# Side-chain changes in a nanobody against a possible Lhr family helicase

The target, a possible phage-associated Lhr family helicase from Pseudomonadota, or one domain of it: MLSYHFTKTQDNDSGIIYISTEFQIVNVTYMAIFSDDKDTLLFLEQDPTIAEIIQHKKTHSIKFAVKEYIETGNEDLYASPLNHQFGKTEIKALKSHLEKLVYEHYLLFKPDCYVFVADRPSLARMYSKMCCNPSSFMSDFETVSNLGDQQDCFIIKTPTYTGGNNEKNDRR

The starting nanobody: QLQLVESGGGLVQAGGSMRLSCAASGSISNYLMGWHRQAPGKQRELVAAIRRGRTYYDDSVKGRFTISRDNTKNTVYLQMNSLKVEDTAVYYCARFEMGMVIFDYWGQGTQVTVSS

Predicted complex (target, then binder):
Amino acid sequence: MLSYHFTKTQDNDSGIIYISTEFQIVNVTYMAIFSDDKDTLLFLEQDPTIAEIIQHKKTHSIKFAVKEYIETGNEDLYASPLNHQFGKTEIKALKSHLEKLVYEHYLLFKPDCYVFVADRPSLARMYSKMCCNPSSFMSDFETVSNLGDQQDCFIIKTPTYTGGNNEKNDRR
Amino acid sequence: QLQLVESGGGLVQAGGSMRLSCAASGSISNYLMGWHRQAPGKQRELVAAIRRGRTYYDDSVKGRFTISRDNTKNTVYLQMNSLKVEDTAVYYCARFEMGMVIFDYWGQGTQVTVSS
């Protein structure tokens, strides 16, 4: 039974399809968005280290932001919510939500990998810490951390992911 | 709401050069910024993109087009050299939140016409 409700939206103007869900930490509602937008993936593949992992793979990027900031058009989606300190307890809650929503999205969509791009150094440090201690239900997933020139890209290989760029199934 | 305004388009002879500008009403410094184009009867296609120091170019424009930005003026540029008739299109500036479609902002577009 899924803990998250995933909503599929297709933007009529751009044709881009995205999947969204909501979660709460304390009294703040966040929206998580999954996308396989071609232009985003093409740009990511300009980095050879990232391309080695995601090229020719079914890949979804994922981001999250405060829902109120999304709805009001806040130019800084990653600003701290008012009256909300993001300490150790909130980081643990965020990690739990992100792992579980990735797991549940995987059950529905079965991509080969997920990509997180940190828009700020503090977010990159937080993602790096989260990747060090995956929950046991994520044991069949593999994380590659701190990719790119600015060490701001993180990739989760799912159980569907097969070897590198070649299928290496010619083991003879 | 973020507004993007393109300028600098017009008519140019093949082999010529043109510089497009995209002025943003807000910050662009940490965002993926891009130029797309749409020729008559064709789908809109990504031409060039920039985030921080990394760039992307479509194969059809590599070596001829250069994307750049000025974060203090919130402006993105597309320098187009050695223009060809097939570069004729409406050019759109966009700001993307990688994977967050509801914050993809588009300009109104500027026409570039390359005559032989």

The site included a helical stretch of the target bearing D39, T40, L42, F43, L44 and Q46, strand residues such as I33, K63 and V117, and loops carrying D37, L77, Y78, Q150 and D152. The nanobody's CDR2 lay against target F43 and its neighbours, while CDR3 reached the strands. Nanobody residues are numbered sequentially, not by an antibody scheme.

All structures and outcomes here were computed, and none was tested by experiment. Each design made one change to the incumbent, the best design up to that point.

## M to S at position 98

In CDR3, M98 rested against target T40, L44 and V117. The serine variant was predicted to bind about as well as the incumbent and was not kept. S98 only grazed target K63, so the methionine's packing seemed dispensable in this setting. Binder E97 also no longer lay near the like charge of target D119, which may have offset the loss.

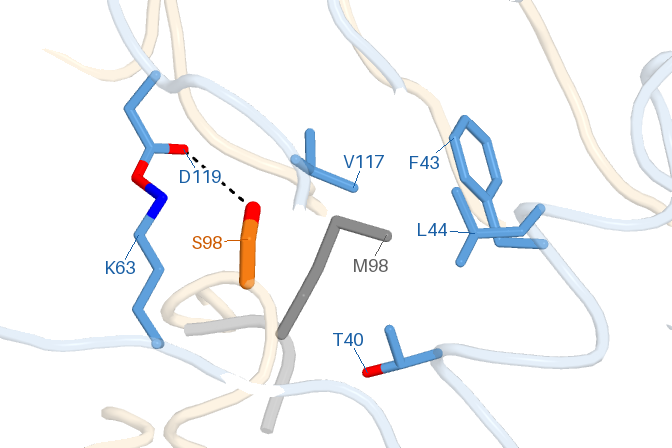
M (gray) to S (orange) at position 98, with target T40, L44, K63 and V117 in blue. Each close-up shows one of several predicted models, with close polar atoms joined by dashes; the text counts only contacts that most of the models share.

## R to M at position 51

R51 in CDR2 lay on target F43 and formed a salt bridge with target D152. Predicted affinity fell with methionine, and arginine stayed. M51 still touched F43 but could not pair with the aspartate, suggesting that the charged tip of arginine mattered.

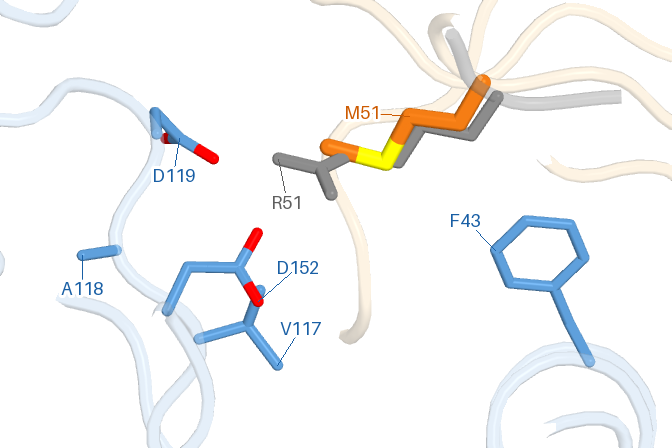
R to M at position 51, with target F43 and D152.

## E to D at position 97

E97 in CDR3 touched target L77 and sat near the negative charge of target D119. With aspartate in place, modelled binding was stronger, and this design became the incumbent. D97 formed a salt bridge with target K63 and both packed against and hydrogen-bonded to target Y78. Removing one methylene group apparently moved the carboxylate from a repulsive neighbour to complementary ones.

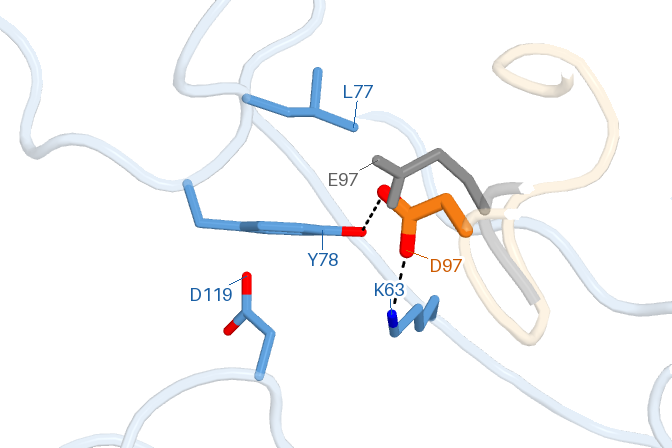
E to D at position 97, with target K63, L77, Y78 and D119.

## Y to F at position 105

Y105 in CDR3 only brushed target G73. The phenylalanine variant and the incumbent were predicted to bind about equally, so tyrosine remained. F105 had no consistent contact with the target, as befitted a peripheral position where the hydroxyl probably contributed little.

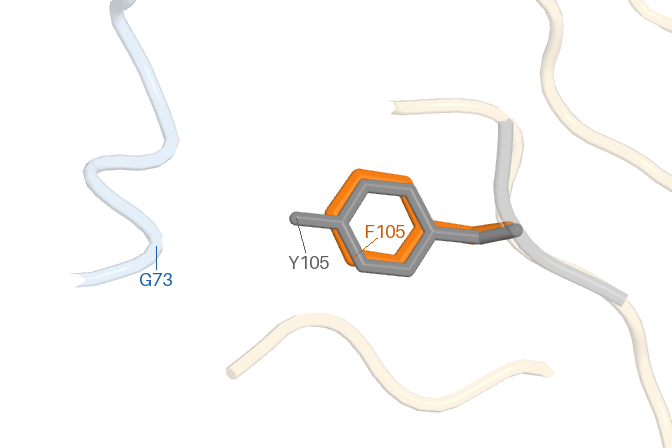
Y to F at position 105, with target G73.

## R to N at position 52

In the incumbent, R52 of CDR2 lay against target Q150 and formed a salt bridge with target D152. Predicted affinity rose with asparagine, and the change was carried forward alongside D97. N52 made only a glancing contact with Q150, so the contacts did not explain the gain. Possibly a second arginine added little where binder R51 already paired with D152.

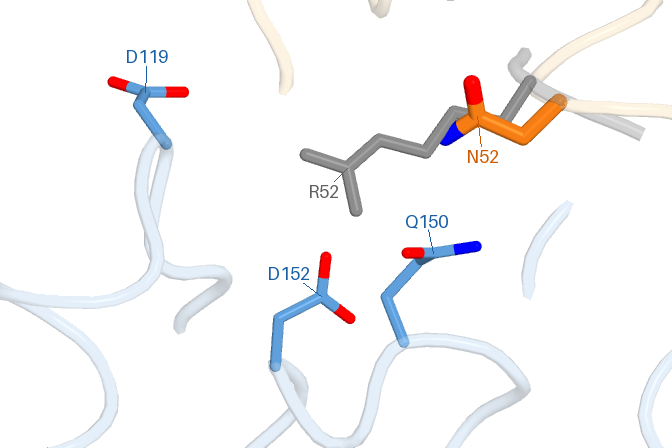
R to N at position 52, with target Q150 and D152.

## Y to S at position 56

Y56 in CDR2 covered L42, F43 and Q46 on the target helix. With serine there, computed binding was far weaker than the incumbent's, and the change was dropped. S56 still reached F43 and Q46 but lost L42. Elsewhere, binder A49 gained contact with target F43, and binder V101 lost target S35. A small polar residue probably could not replace the ring's broad packing surface.

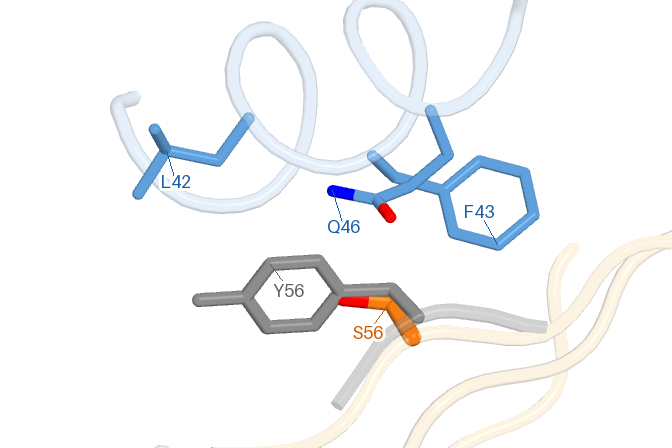
Y to S at position 56, with target L42, F43 and Q46.

## Y to D at position 56

The same tyrosine, spanning target L42, F43 and Q46, was next replaced by aspartate. This variant was predicted to bind far more weakly than the incumbent and was set aside. No reliable binding geometry emerged, so its contacts could not be read. Placing a charge against leucine and phenylalanine plausibly added to the cost of losing the ring.

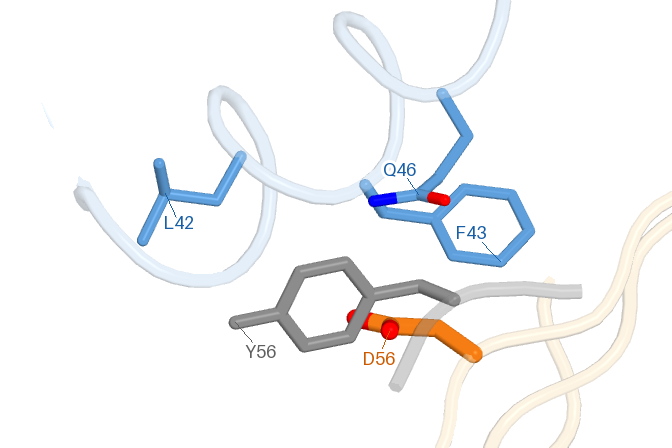
Y to D at position 56, with target L42, F43 and Q46.

## M to T at position 98

Binder M98 now contacted target T40, L44 and V117 and made a backbone hydrogen bond to target K63. Predicted affinity dropped sharply with threonine, and methionine was retained. T98 kept T40 and V117 but lost L44 and the hydrogen bond. Because serine had been tolerated, shortness alone was an unlikely cause. Threonine's branched beta carbon may have fitted poorly, or the position may have become more demanding once binder D97 engaged K63.

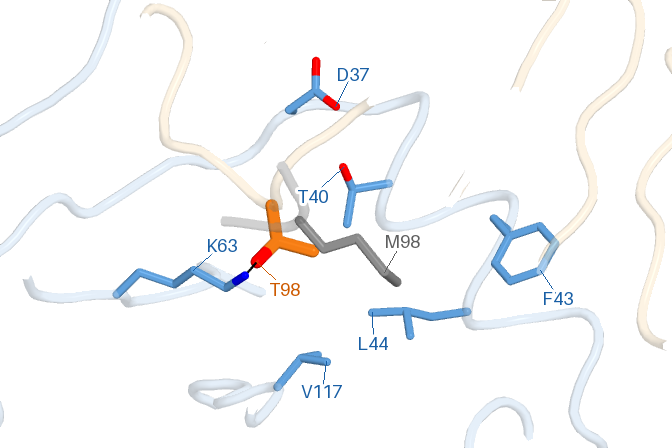
M to T at position 98, with target T40, L44, K63 and V117.

## F to I at position 96

F96 in CDR3 leaned on target D39. With isoleucine in place, binding was predicted to be stronger, and the new incumbent carried N52, I96 and D97. I96 still touched D39, while binder M100 gained target Y78 and binder I102 gained target D11. The smaller side chain may have let the loop settle more favourably, even though binder D104 came near the like charge of D39.

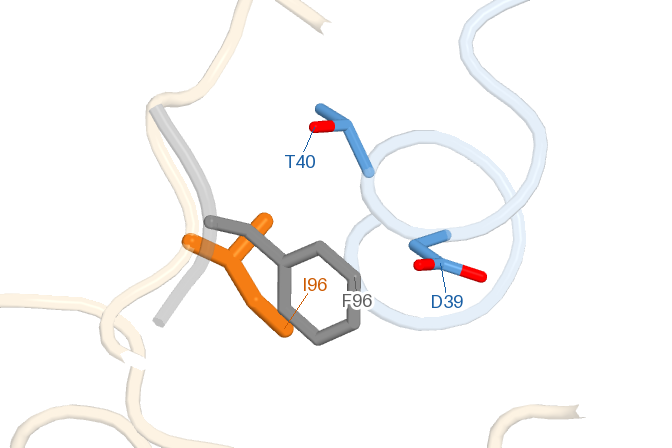
F to I at position 96, with target D39 and T40.

## V to N at position 101

V101 in CDR3 touched target I16, S35 and D37. The asparagine variant roughly matched the incumbent in predicted binding and was not adopted. N101 kept I16 and D37 and added a backbone hydrogen bond to D37, while binder M100 lost target F64, A65 and Y78. Gains and losses along the loop may have cancelled.

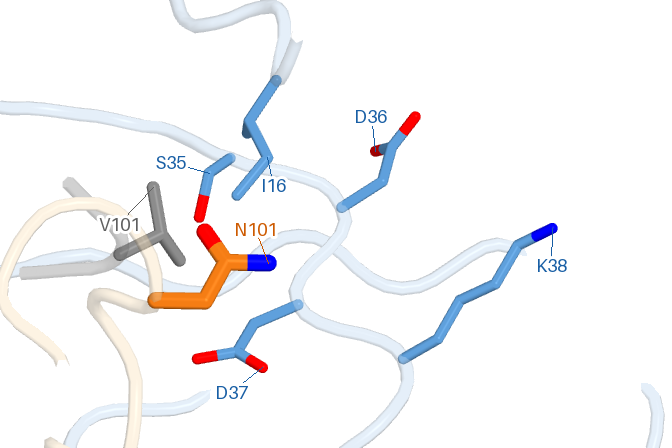
V to N at position 101, with target I16, S35 and D37.

## M to V at position 98

In this incumbent, binder M98 nestled among target T40, F43, L44 and V117, its backbone hydrogen-bonded to target K63. Predicted affinity fell steeply with valine, which was discarded. V98 kept L44, V117 and the hydrogen bond but lost T40 and F43, and binder G99 lost its bond to target D37. Valine shares threonine's beta branch, again suggesting that this shape disturbed the loop, although serine was never retested in this background.

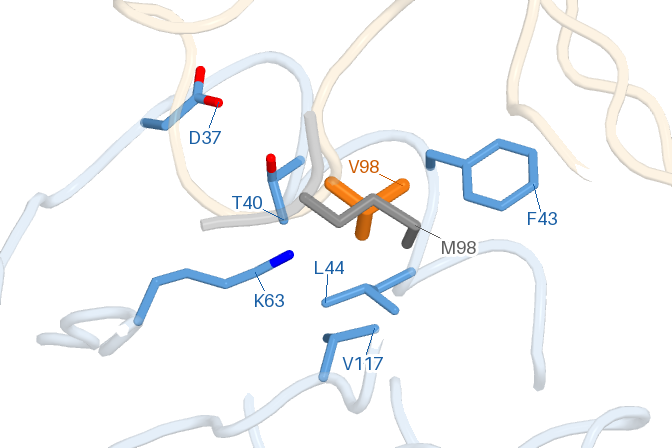
M to V at position 98, with target T40, F43, L44 and V117.

## G to R at position 99

G99 in CDR3 made a backbone hydrogen bond to target D37. With arginine in place, modelled binding was much weaker than the incumbent's, so glycine stayed. R99 touched target L77 and Y78, hydrogen-bonded to the backbone of target E75 and formed a salt bridge with target D119. However, the D37 bond disappeared, as did the salt bridge between binder D97 and target K63. The new contacts apparently came at the expense of a better loop arrangement.

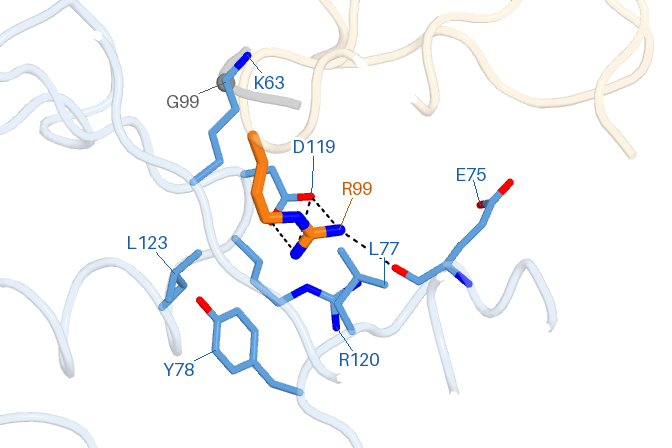
G to R at position 99, with target K63, E75, L77, Y78 and D119.

## R to Y at position 51

Binder R51 now hydrogen-bonded to target Q150, besides touching target F43 and pairing with target D152. The tyrosine variant was predicted to bind far more weakly than the incumbent and was not kept. Y51 retained only F43, and binder R54 lost its packing against target Q46 and D47. As with methionine, covering F43 seemed insufficient without arginine's polar contacts, and the rigid ring may also have unsettled CDR2.

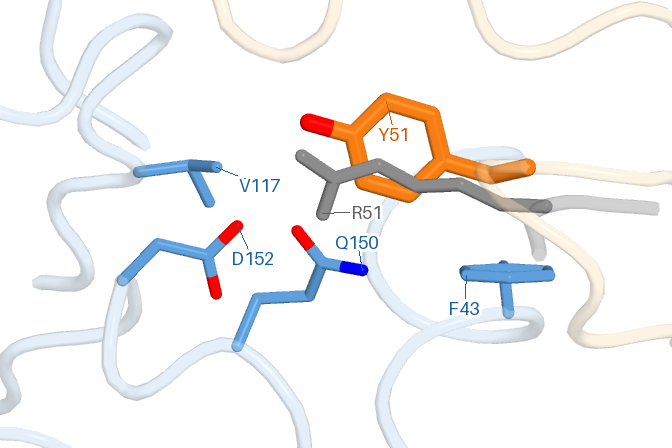
R to Y at position 51, with target F43, Q150 and D152.

## M to G at position 100

M100 in CDR3 spread across target I33, K63, F64, A65, I70 and Y78. Predicted affinity stayed about the same with glycine, and the incumbent stood. G100 merely skimmed target D37, K63 and Y78, but binder F103 picked up target I33 and binder G99 gained a backbone hydrogen bond to target T40. Neighbouring residues may thus have compensated for a side chain that had looked essential.

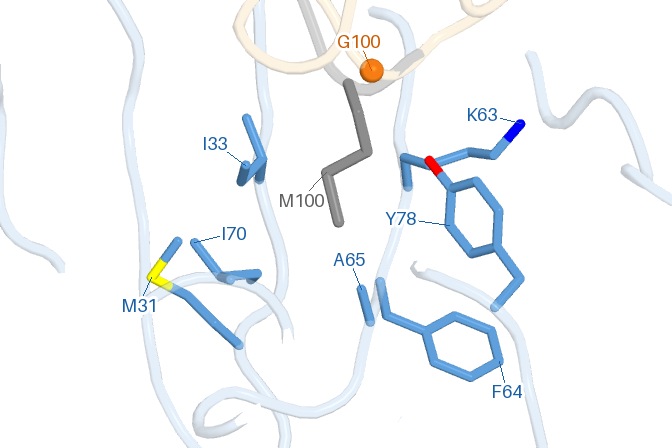
M to G at position 100, with target I33, K63, F64, A65, I70 and Y78.

## G to W at position 99

Binder G99, with its backbone bond to target D37, was next exchanged for tryptophan. With this change, computed binding was far weaker than the incumbent's, and glycine again remained. W99 lay against target Y78, V117, A118 and D119 and hydrogen-bonded to the A118 backbone, but the D37 bond was gone. Like arginine, it probably forced the loop to rearrange around its bulk.

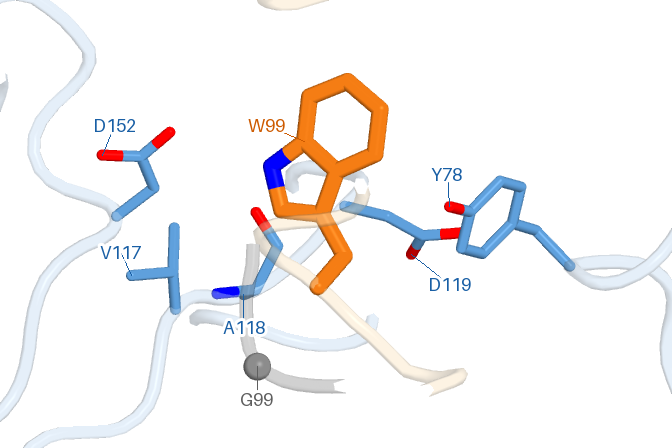
G to W at position 99, the old binder laid onto the new pose, with target Y78, V117, A118 and D119.

## I to Y at position 96

Binder I96 sat against target D39. The tyrosine variant was predicted to bind more weakly than the incumbent, so isoleucine was retained. Y96 still touched D39, but the contacts of binder M100 with target Y78 and binder I102 with target D11 vanished. Both had also been absent with phenylalanine, suggesting that an aromatic ring here hindered the seating of CDR3.

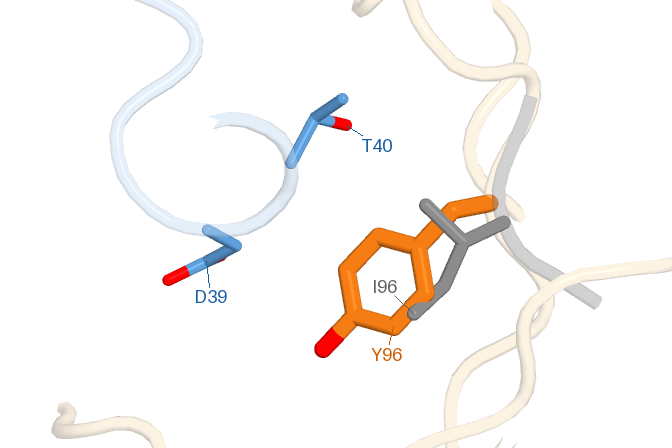
I to Y at position 96, with target D39 and T40.

## Y to E at position 56

Binder Y56, still lying across target L42, F43 and Q46, was changed to glutamate. Predicted affinity fell greatly, and the change was rejected. As with aspartate, the complex could not be modelled with confidence. The longer acid presumably suited this largely nonpolar patch no better.

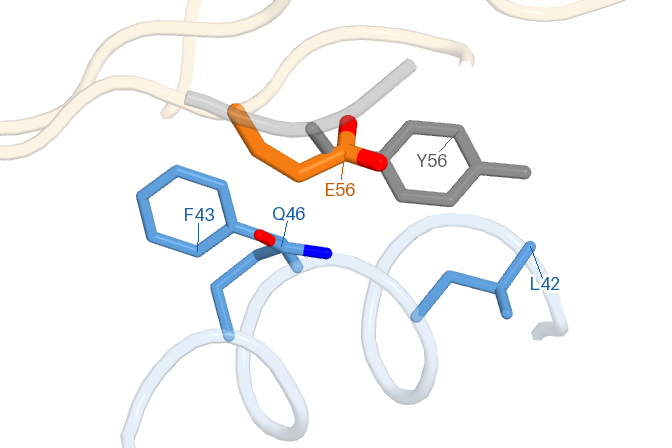
Y to E at position 56, with target L42, F43 and Q46.

## The final design and the target's preferences

The best design combined R to N at position 52, F to I at position 96 and E to D at position 97. It was predicted to bind far better than the start, with a confidently modelled interface in which binder N52 hydrogen-bonded to target Q150.

Its sequence: QLQLVESGGGLVQAGGSMRLSCAASGSISNYLMGWHRQAPGKQRELVAAIRNGRTYYDDSVKGRFTISRDNTKNTVYLQMNSLKVEDTAVYYCARIDMGMVIFDYWGQGTQVTVSS

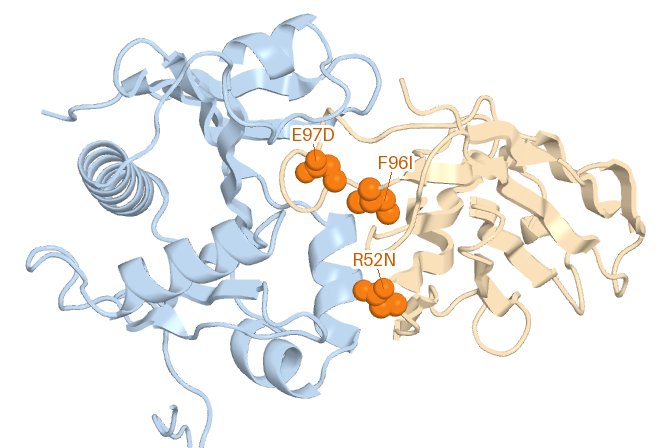
The final complex, with the target pale blue, the binder pale orange and the side chains that differ from the start as orange spheres.

In the binder's CDR2, the predictions favored tyrosine at position 56 to cover target L42 and F43, arginine at 51 to reach target Q150 and D152, and neutral asparagine over a second arginine at 52. In CDR3, they favored isoleucine over an aromatic ring at 96, a short acid at 97 to meet target K63 and Y78, and glycine at 99. Methionine at 98 suited the patch around target L44 and V117, although serine matched it in the starting background. Binder positions 100, 101 and 105 each tolerated the one change tried.

The predictions argued against small or acidic residues at binder position 56, loss of the positive charge at 51, beta-branched residues at 98 and bulky ones at 99, even when that bulk brought new contacts.